# Designing a minibinder for an ArsR family regulator

The target is a DNA-binding transcriptional ArsR family regulator from Streptosporangiales.

Target sequence: MSLDPLDPAALRWTFLTHHARVLLEIARDPEVRIREVAADIGVTERTVQTVVNDLRDAGYLTRERIGRRNHYKLNPDLHFRHPAEAGMPVGRLIDMFSGRGRHRSP

Starting binder, the first reference: PSPAERRRLLRELRDAERRRAATESVARDMRPEIQRELDKNGTPSMRQYQRDFEAFIAETMRLTEQDIADVRAELAA

Predicted starting complex, target first:
Amino acid sequence: MSLDPLDPAALRWTFLTHHARVLLEIARDPEVRIREVAADIGVTERTVQTVVNDLRDAGYLTRERIGRRNHYKLNPDLHFRHPAEAGMPVGRLIDMFSGRGRHRSP
Amino acid sequence: PSPAERRRLLRELRDAERRRAATESVARDMRPEIQRELDKNGTPSMRQYQRDFEAFIAETMRLTEQDIADVRAELAA
């Protein structure tokens, strides 16, 4: 990904991986539907399902069925796995975006 | 603003200020860790990670400062 302003792709790059973006969407709405996450991030539902499974397998979230809806619980105290990030719990990432909505209403 | 609108705006302001503090804290804690990895193994990919991290922090701060300014303007209206 290039940050050069003259590169046509520079305006489309993003810092957050799909895994981080899905985690943040679930933190915002623990009852979010897979379709909603896919639309918000701009990926397929299959991709979101894969990412949710990865996050669950790694222990960052669990999923329960409460009534007719899935309800996610995050484990914000679990640390990132990358060596440069290993001292930081994932809740720190969530805190950077807590309370910020993607769609602001008047 | 009405009393209910003012309470909402004050909560939004507090939340935005918390996000600013969280971003500053992450940057402060991560910079030494990134430097330690660079000192140990300063590959081109680790240097790119450092640049991406700093750009991410800067953009996140910009957005959060804009949120704070917007809420303060609404409170003053």
């Amino acid at each position: 990904m290039s940050l050069d302003p003259l590169d046509p792709a520079a305006l489309r790059w993003t810092f957050l991986t799909h895994h981080a973006r899905v985690l943040l969407e679930i933190a915002r709405d623990p009852e979010v539907r897979i379709r909603e996450v896919a639309a918000d991030i701009g990926v397929t539902e299959r991709t979101v399902q894969t990412v949710v499974n990865d996050l669950r397998d790694a222990g960052y979230l669990t999923r329960e069925r409460i009534g007719r809806r899935n309800h996610y619980k995050l484990n914000p105290d679990l640390h990132f796995r990358h060596p440069a990030e290993a001292g930081m719990p994932v809740g720190r990432l969530i805190d950077m975006f807590s309370g910020r909505g993607r769609h602001r209403s008047p | 603003p009405s009393p209910a609108e003012r309470r909402r705006l004050l909560r939004e302001l507090r939340d935005a200020e918390r996000r600013r503090a969280a971003t500053e804290s992450v940057a402060r804690d991560m910079r030494p860790e990134i430097q330690r990895e660079l000192d140990k193994n300063g590959t081109p990919s680790m240097r790119q990670y450092q640049r991406d991290f700093e750009a991410f922090i800067a953009e996140t701060m910009r957005l959060t400062e804009q949120d704070i300014a917007d809420v303060r303007a609404e409170l003053a209206a």

Every structure and binding effect described here is a computed prediction, not a measurement.

1. Q: What happens on changing the binder's aspartate 29 to proline in helix 1 and tyrosine 49 to tryptophan in helix 2? A: The variant comes out far behind in the prediction. In the reference, Asp29 forms a salt bridge with target Arg92, while Tyr49 rests against target Ala84 and Glu85 and hydrogen-bonds to the latter. The variant cannot be placed reliably. Proline removes a charge and strains helices, and tryptophan lacks tyrosine's hydroxyl, so either could be responsible.

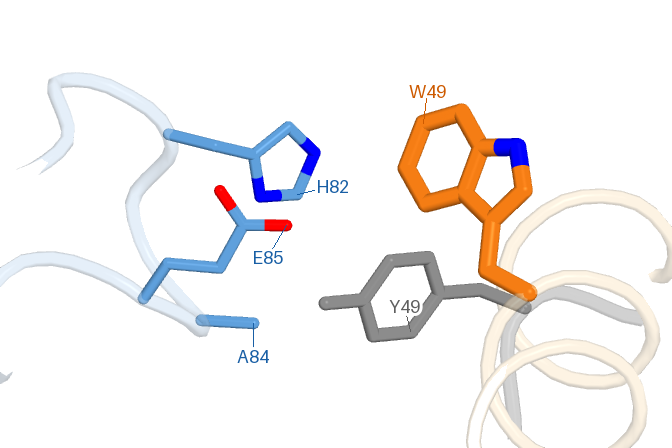
Tyrosine 49 to tryptophan, overlaid on the reference pose, with the old side chain gray, the new one orange, and target His82, Ala84 and Glu85 blue. Throughout, dashed lines are the polar contacts of just the one model drawn; the text counts only contacts that most of the models share.

2. Q: How does the binder fare with valine 26 to tyrosine in helix 1 and aspartate 52 to valine in helix 2? A: The calculation strongly disfavors the pair. Val26 sits among target Met88, Arg92 and Met96, and Asp52 lies against target Phe15. No dependable complex emerges for the variant. Burying a hydroxyl between methionines may be costly, but that cannot be separated from losing Asp52.

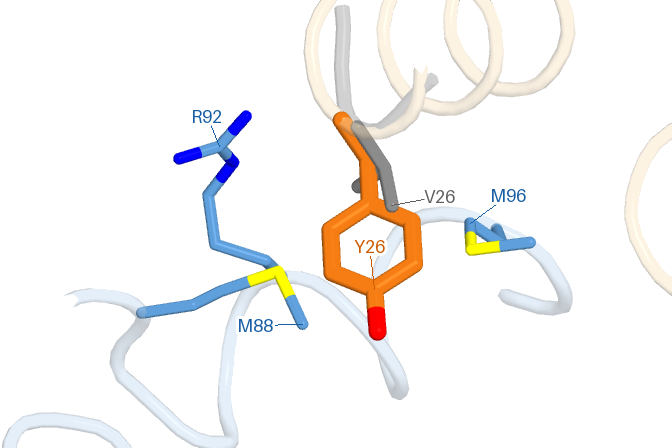
Valine 26 to tyrosine, overlaid on the reference pose, near target Met88, Arg92 and Met96.

3. Q: What about phenylalanine 56 to glutamine and leucine 63 to aspartate, both in binder helix 2? A: This is expected to be a much weaker binder. Phe56 fits against target Phe15, Leu16, Met96 and Phe97, while Leu63 only grazes target Arg100. The variant's placement is uncertain, but polar glutamine is probably a poor match for so oily a patch.

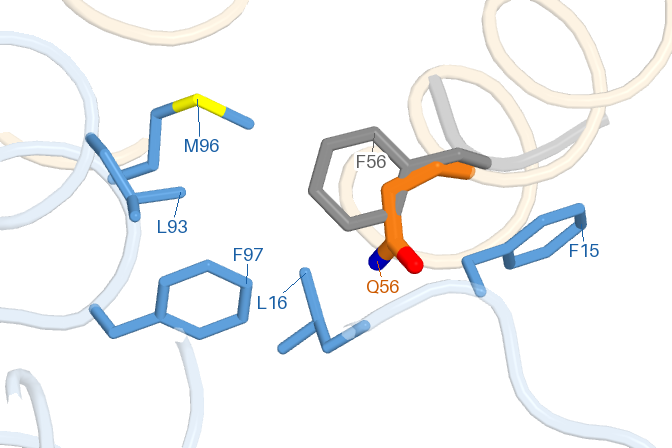
Phenylalanine 56 to glutamine, overlaid on the reference pose, near target Phe15, Leu16, Met96 and Phe97.

4. Q: What follows from valine 26 to phenylalanine and glutamate 33 to asparagine in binder helix 1, with glutamine 48 to arginine in helix 2? A: The design comes out far ahead in the prediction and becomes the reference. Phe26 keeps valine's contacts with target Met88, Arg92 and Met96 and also reaches Phe80. Asn33 brushes target Ala84, as glutamate does, and now Ala86 and Met88; position 48 has no lasting contact either way. Elsewhere, binder Glu12 gains a salt bridge with target Arg102, and binder Phe56 and Glu59 meet target Pro106, while binder Arg19 leaves the like-charged target Arg100. Fuller hydrophobic packing by Phe26 is a plausible contributor, though no change is tested alone.

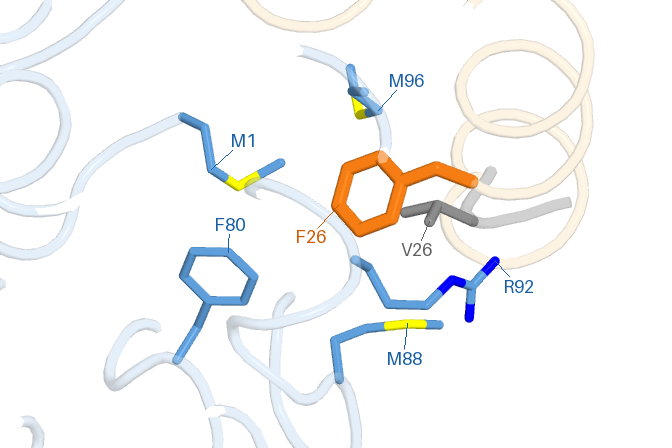
Valine 26 to phenylalanine, with target Phe80, Met88, Arg92 and Met96.

5. Q: What do proline 44 to arginine and threonine 60 to valine do in binder helix 2? A: The predicted effect is positive, and both are carried into the new reference. Position 44 stays off the interface. Thr60 touches target Phe97, whereas Val60 also reaches target Met96 and Pro106. Trading a hydroxyl for a methyl probably suits these nonpolar neighbors, although replacing proline could also affect the helix.

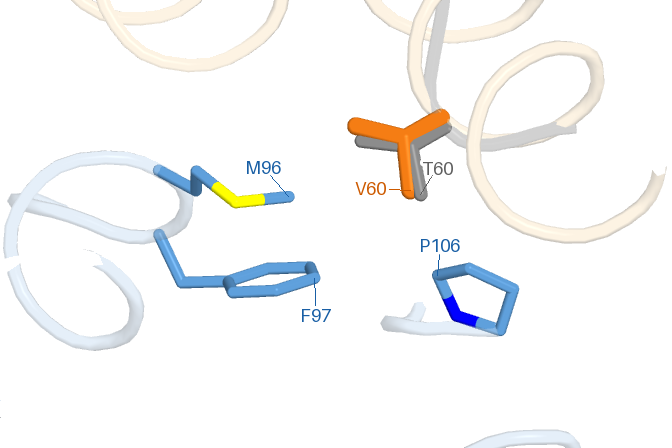
Threonine 60 to valine, with target Met96, Phe97 and Pro106.

6. Q: How do phenylalanine 56 to methionine and aspartate 67 to serine, in binder helix 2, compare with the reference? A: They fall far behind in the prediction. Met56 keeps target Phe15 and Leu16 but loses Met96 and Phe97. Ser67 gives up aspartate's hydrogen bonds to target His103 and the Arg102 backbone, and the binder shifts. A flexible chain may span the hydrophobic patch less well than a ring, but the lost hydrogen bonds could matter too.

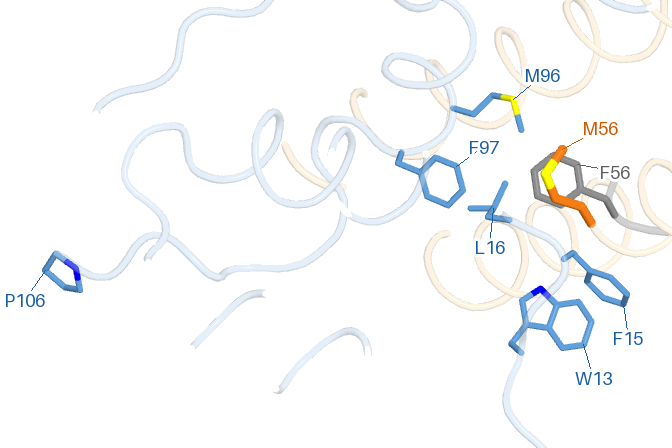
Phenylalanine 56 to methionine, with target Phe15, Leu16, Met96 and Phe97.

7. Q: What if the binder takes methionine 30 to asparagine in helix 1, with isoleucine 57 to tyrosine and leucine 63 to threonine in helix 2? A: Much weaker binding is expected. In the reference, Met30 lies against target Glu85 and Met88, Ile57 skims target Met96, and Leu63 contacts target His103 and Pro106. With no trustworthy arrangement for the variant, lost nonpolar surface and crowding by tyrosine remain only possible causes.

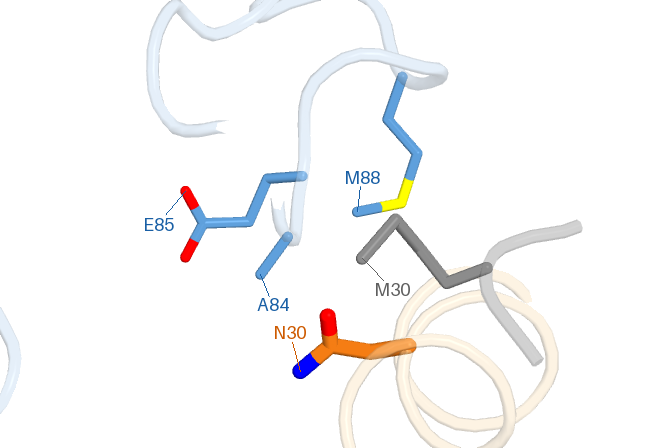
Methionine 30 to asparagine, with target Ala84, Glu85 and Met88.

8. Q: What comes of serine 25 to glutamine in binder helix 1 and phenylalanine 56 to methionine in helix 2? A: The predicted effect is strongly negative. Ser25 hydrogen-bonds to target Arg92, which Gln25 hardly reaches. Of phenylalanine's partners, Met56 retains only target Leu16, and as the binder moves, its Ala22 loses target Met96. Methionine again covers less of the patch, suggesting that the ring matters, though again it has a companion change.

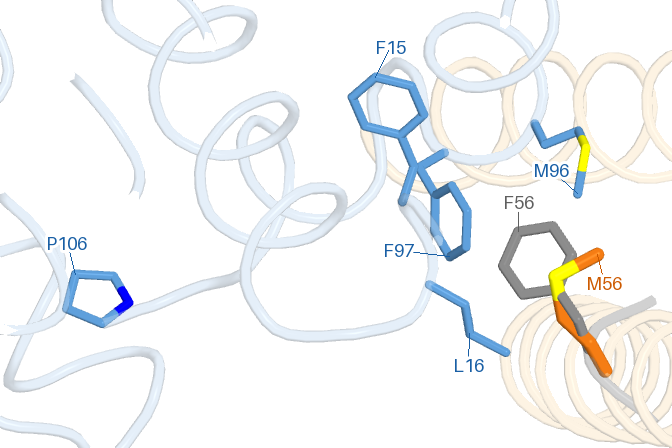
Phenylalanine 56 to methionine, with target Phe15, Leu16, Met96, Phe97 and Pro106.

9. Q: What about glutamate 17 to arginine in binder helix 1, with leucine 63 to glutamate and valine 71 to leucine in helix 2? A: The set is heavily disfavored by the calculation. Glu63 trades leucine's packing against target His103 and Pro106 for a salt bridge with target Arg100. Position 17 remains out of contact, and position 71 loses a faint touch on target Arg102. The binder repositions, and its Glu12 no longer pairs with that arginine. The new salt bridge apparently cannot repay these losses.

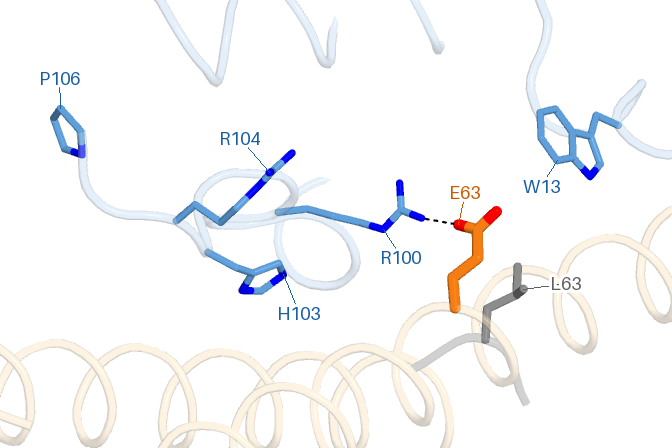
Leucine 63 to glutamate, with target Arg100, His103 and Pro106.

10. Q: What happens with leucine 9 to isoleucine and phenylalanine 26 to glycine in binder helix 1? A: The prediction puts this variant far behind. Ile9 loses only a glancing contact with target Arg102. Gly26 loses target Phe80 and Met96 and scarcely meets Met88 and Arg92. Glycine is the likelier cause, since it removes a well-packed ring and tends to loosen helices.

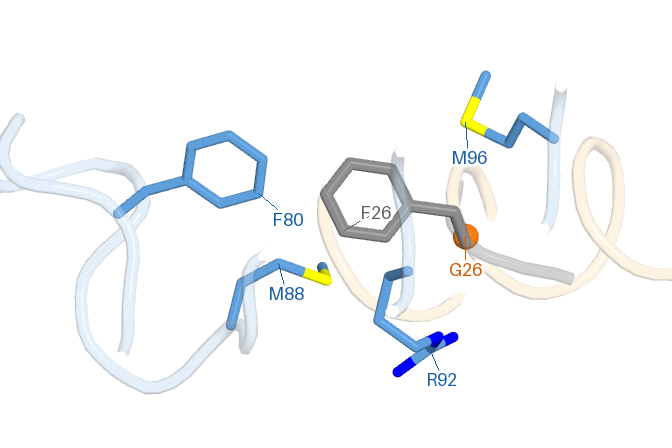
Phenylalanine 26 to glycine, with target Phe80, Met88, Arg92 and Met96.

11. Q: How does the binder respond to alanine 22 to leucine in helix 1 and glutamate 74 to aspartate in helix 2? A: It is expected to bind much more weakly. Ala22 fits against target Asp95 and Met96, but Leu22 keeps only Asp95. The shorter Asp74 loses glutamate's salt bridge with target Arg102. The binder is displaced, and its Phe26 loses target Phe80. Leucine may be too bulky here, although the broken bridge could also contribute.

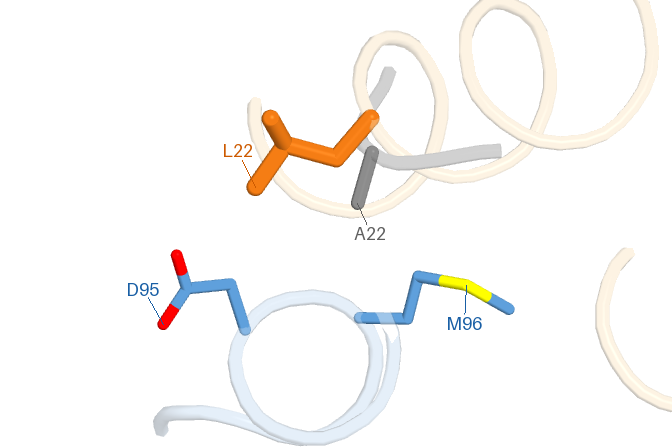
Alanine 22 to leucine, with target Asp95 and Met96.

12. Q: What results from asparagine 33 to methionine in binder helix 1 and leucine 63 to asparagine in helix 2? A: The predicted effect is negative. Met33 lies against target Glu85, Ala86 and Met88 but gives up asparagine's hydrogen bond to the Ala86 backbone. Asn63 keeps target His103 and loses Pro106, and binder Phe26 loses target Phe80. The added packing seems not to offset what is lost.

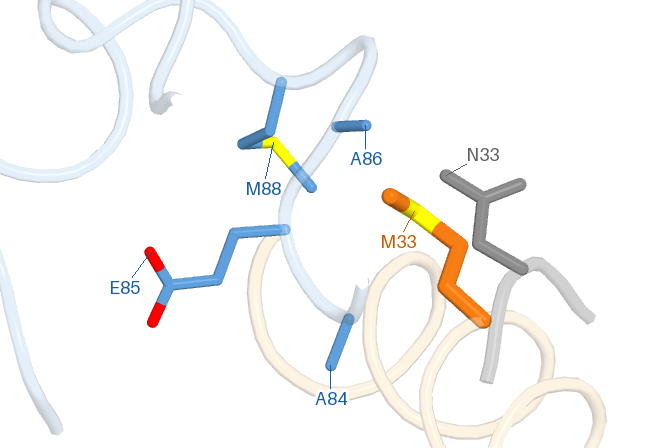
Asparagine 33 to methionine, with target Ala84, Glu85, Ala86 and Met88.

13. Q: And alanine 55 to glutamate with glutamine 66 to valine, in binder helix 2? A: This pair comes out behind in the prediction. Ala55 touches target Phe15, whereas Glu55 has no stable partner. Position 66 contacts target His103 either way. A charged side chain may suit the aromatic surface poorly, and valine's lower helix propensity could add to the cost.

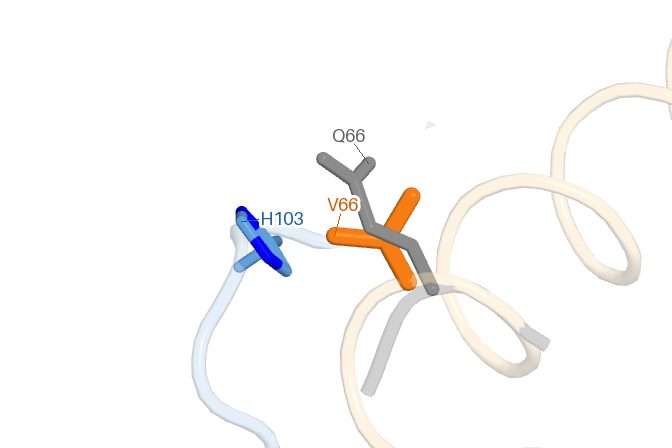
Glutamine 66 to valine, with target His103.

14. Q: What is the effect of glutamate 37 to alanine in binder helix 1 and leucine 63 to glutamate in helix 2? A: The calculation strongly disfavors it. Ala37 no longer reaches target Pro83 and Ala84. Glu63 loses target His103 and Pro106, this time without gaining a salt bridge. The binder settles differently, separating its Glu12 from target Arg102. Lost packing at either position could explain the result.

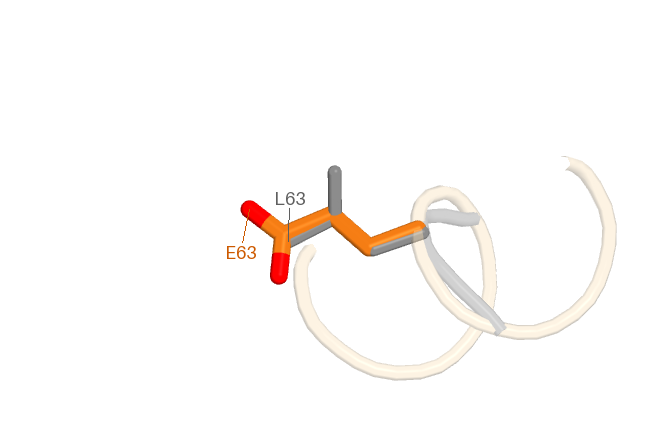
Leucine 63 to glutamate, with the reference binder overlaid on the new pose and no target residue near enough to draw.

15. Q: What about glutamate 37 to glutamine in binder helix 1 and asparagine 41 to aspartate in the binder's loop? A: The prediction is essentially level, and the reference stays. Gln37 preserves the contacts with target Pro83 and Ala84, and position 41 remains off the interface. This suggests that position 37 contributes through shape more than charge.

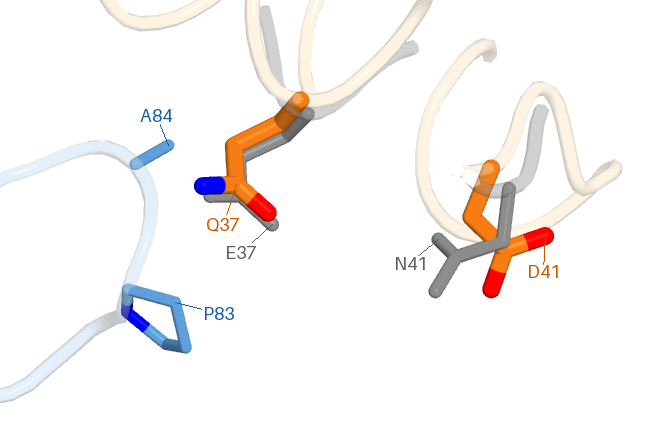
Glutamate 37 to glutamine and asparagine 41 to aspartate, with target Pro83 and Ala84.

16. Q: What follows from glutamate 59 to histidine and glutamine 66 to phenylalanine in binder helix 2? A: A much weaker binder is expected. His59 keeps target Phe15 but loses Pro106, while Phe66, like glutamine, contacts target His103. Binder Leu63 also loses target Pro106, and binder Asp67 loses its hydrogen bond to target His103. The new rings may disturb the fit of the target's C-terminal tail, despite fresh contacts with its Gly101 and Arg102.

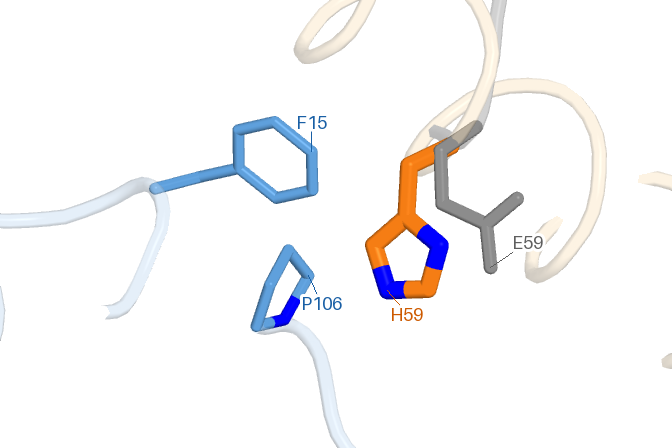
Glutamate 59 to histidine, with target Phe15 and Pro106.

The best design is that of trial 5, predicted to be far ahead of the start, with a confidently modelled interface. It carries valine 26 to phenylalanine, glutamate 33 to asparagine, proline 44 to arginine, glutamine 48 to arginine and threonine 60 to valine.

Final binder: PSPAERRRLLRELRDAERRRAATESFARDMRPNIQRELDKNGTRSMRRYQRDFEAFIAEVMRLTEQDIADVRAELAA

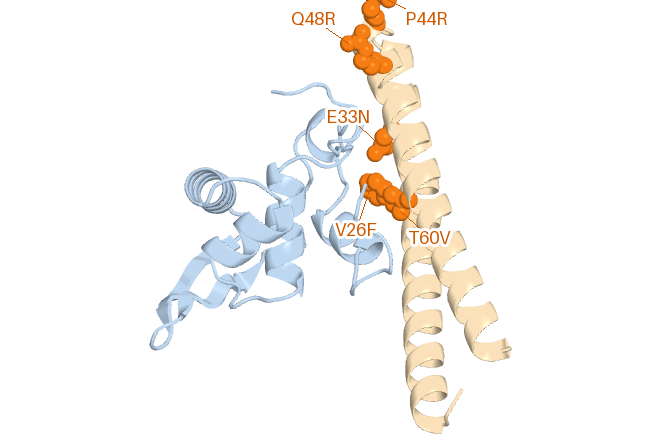
The final complex, with the target pale blue, the binder pale orange and side chains that differ from the start as orange spheres.

Because every trial combines changes, the preferences at single positions are inferences. The predictions favor a hydrophobic center around target Met96: binder Phe26 reaching target Phe80 and Met88, binder Phe56 spanning target Phe15, Leu16 and Phe97, and a nonpolar Val60 beside it. They also favor keeping the binder's small Ala22 and Ala55, its Met30, and its Leu63 against target His103 and Pro106.

Around that center, they favor polar partners: binder Ser25 and Asp29 for target Arg92, Asn33 for the target's Ala86 backbone, Tyr49 for target Glu85, and Glu12, Asp67 and Glu74 for the target's tail at Arg102 and His103. Binder position 37 accepts glutamate or glutamine. The predictions disfavor designs that remove the ring at 26 or 56, put tyrosine at 26 or proline at 29, enlarge 22, make 63 polar, or place rings at both 59 and 66.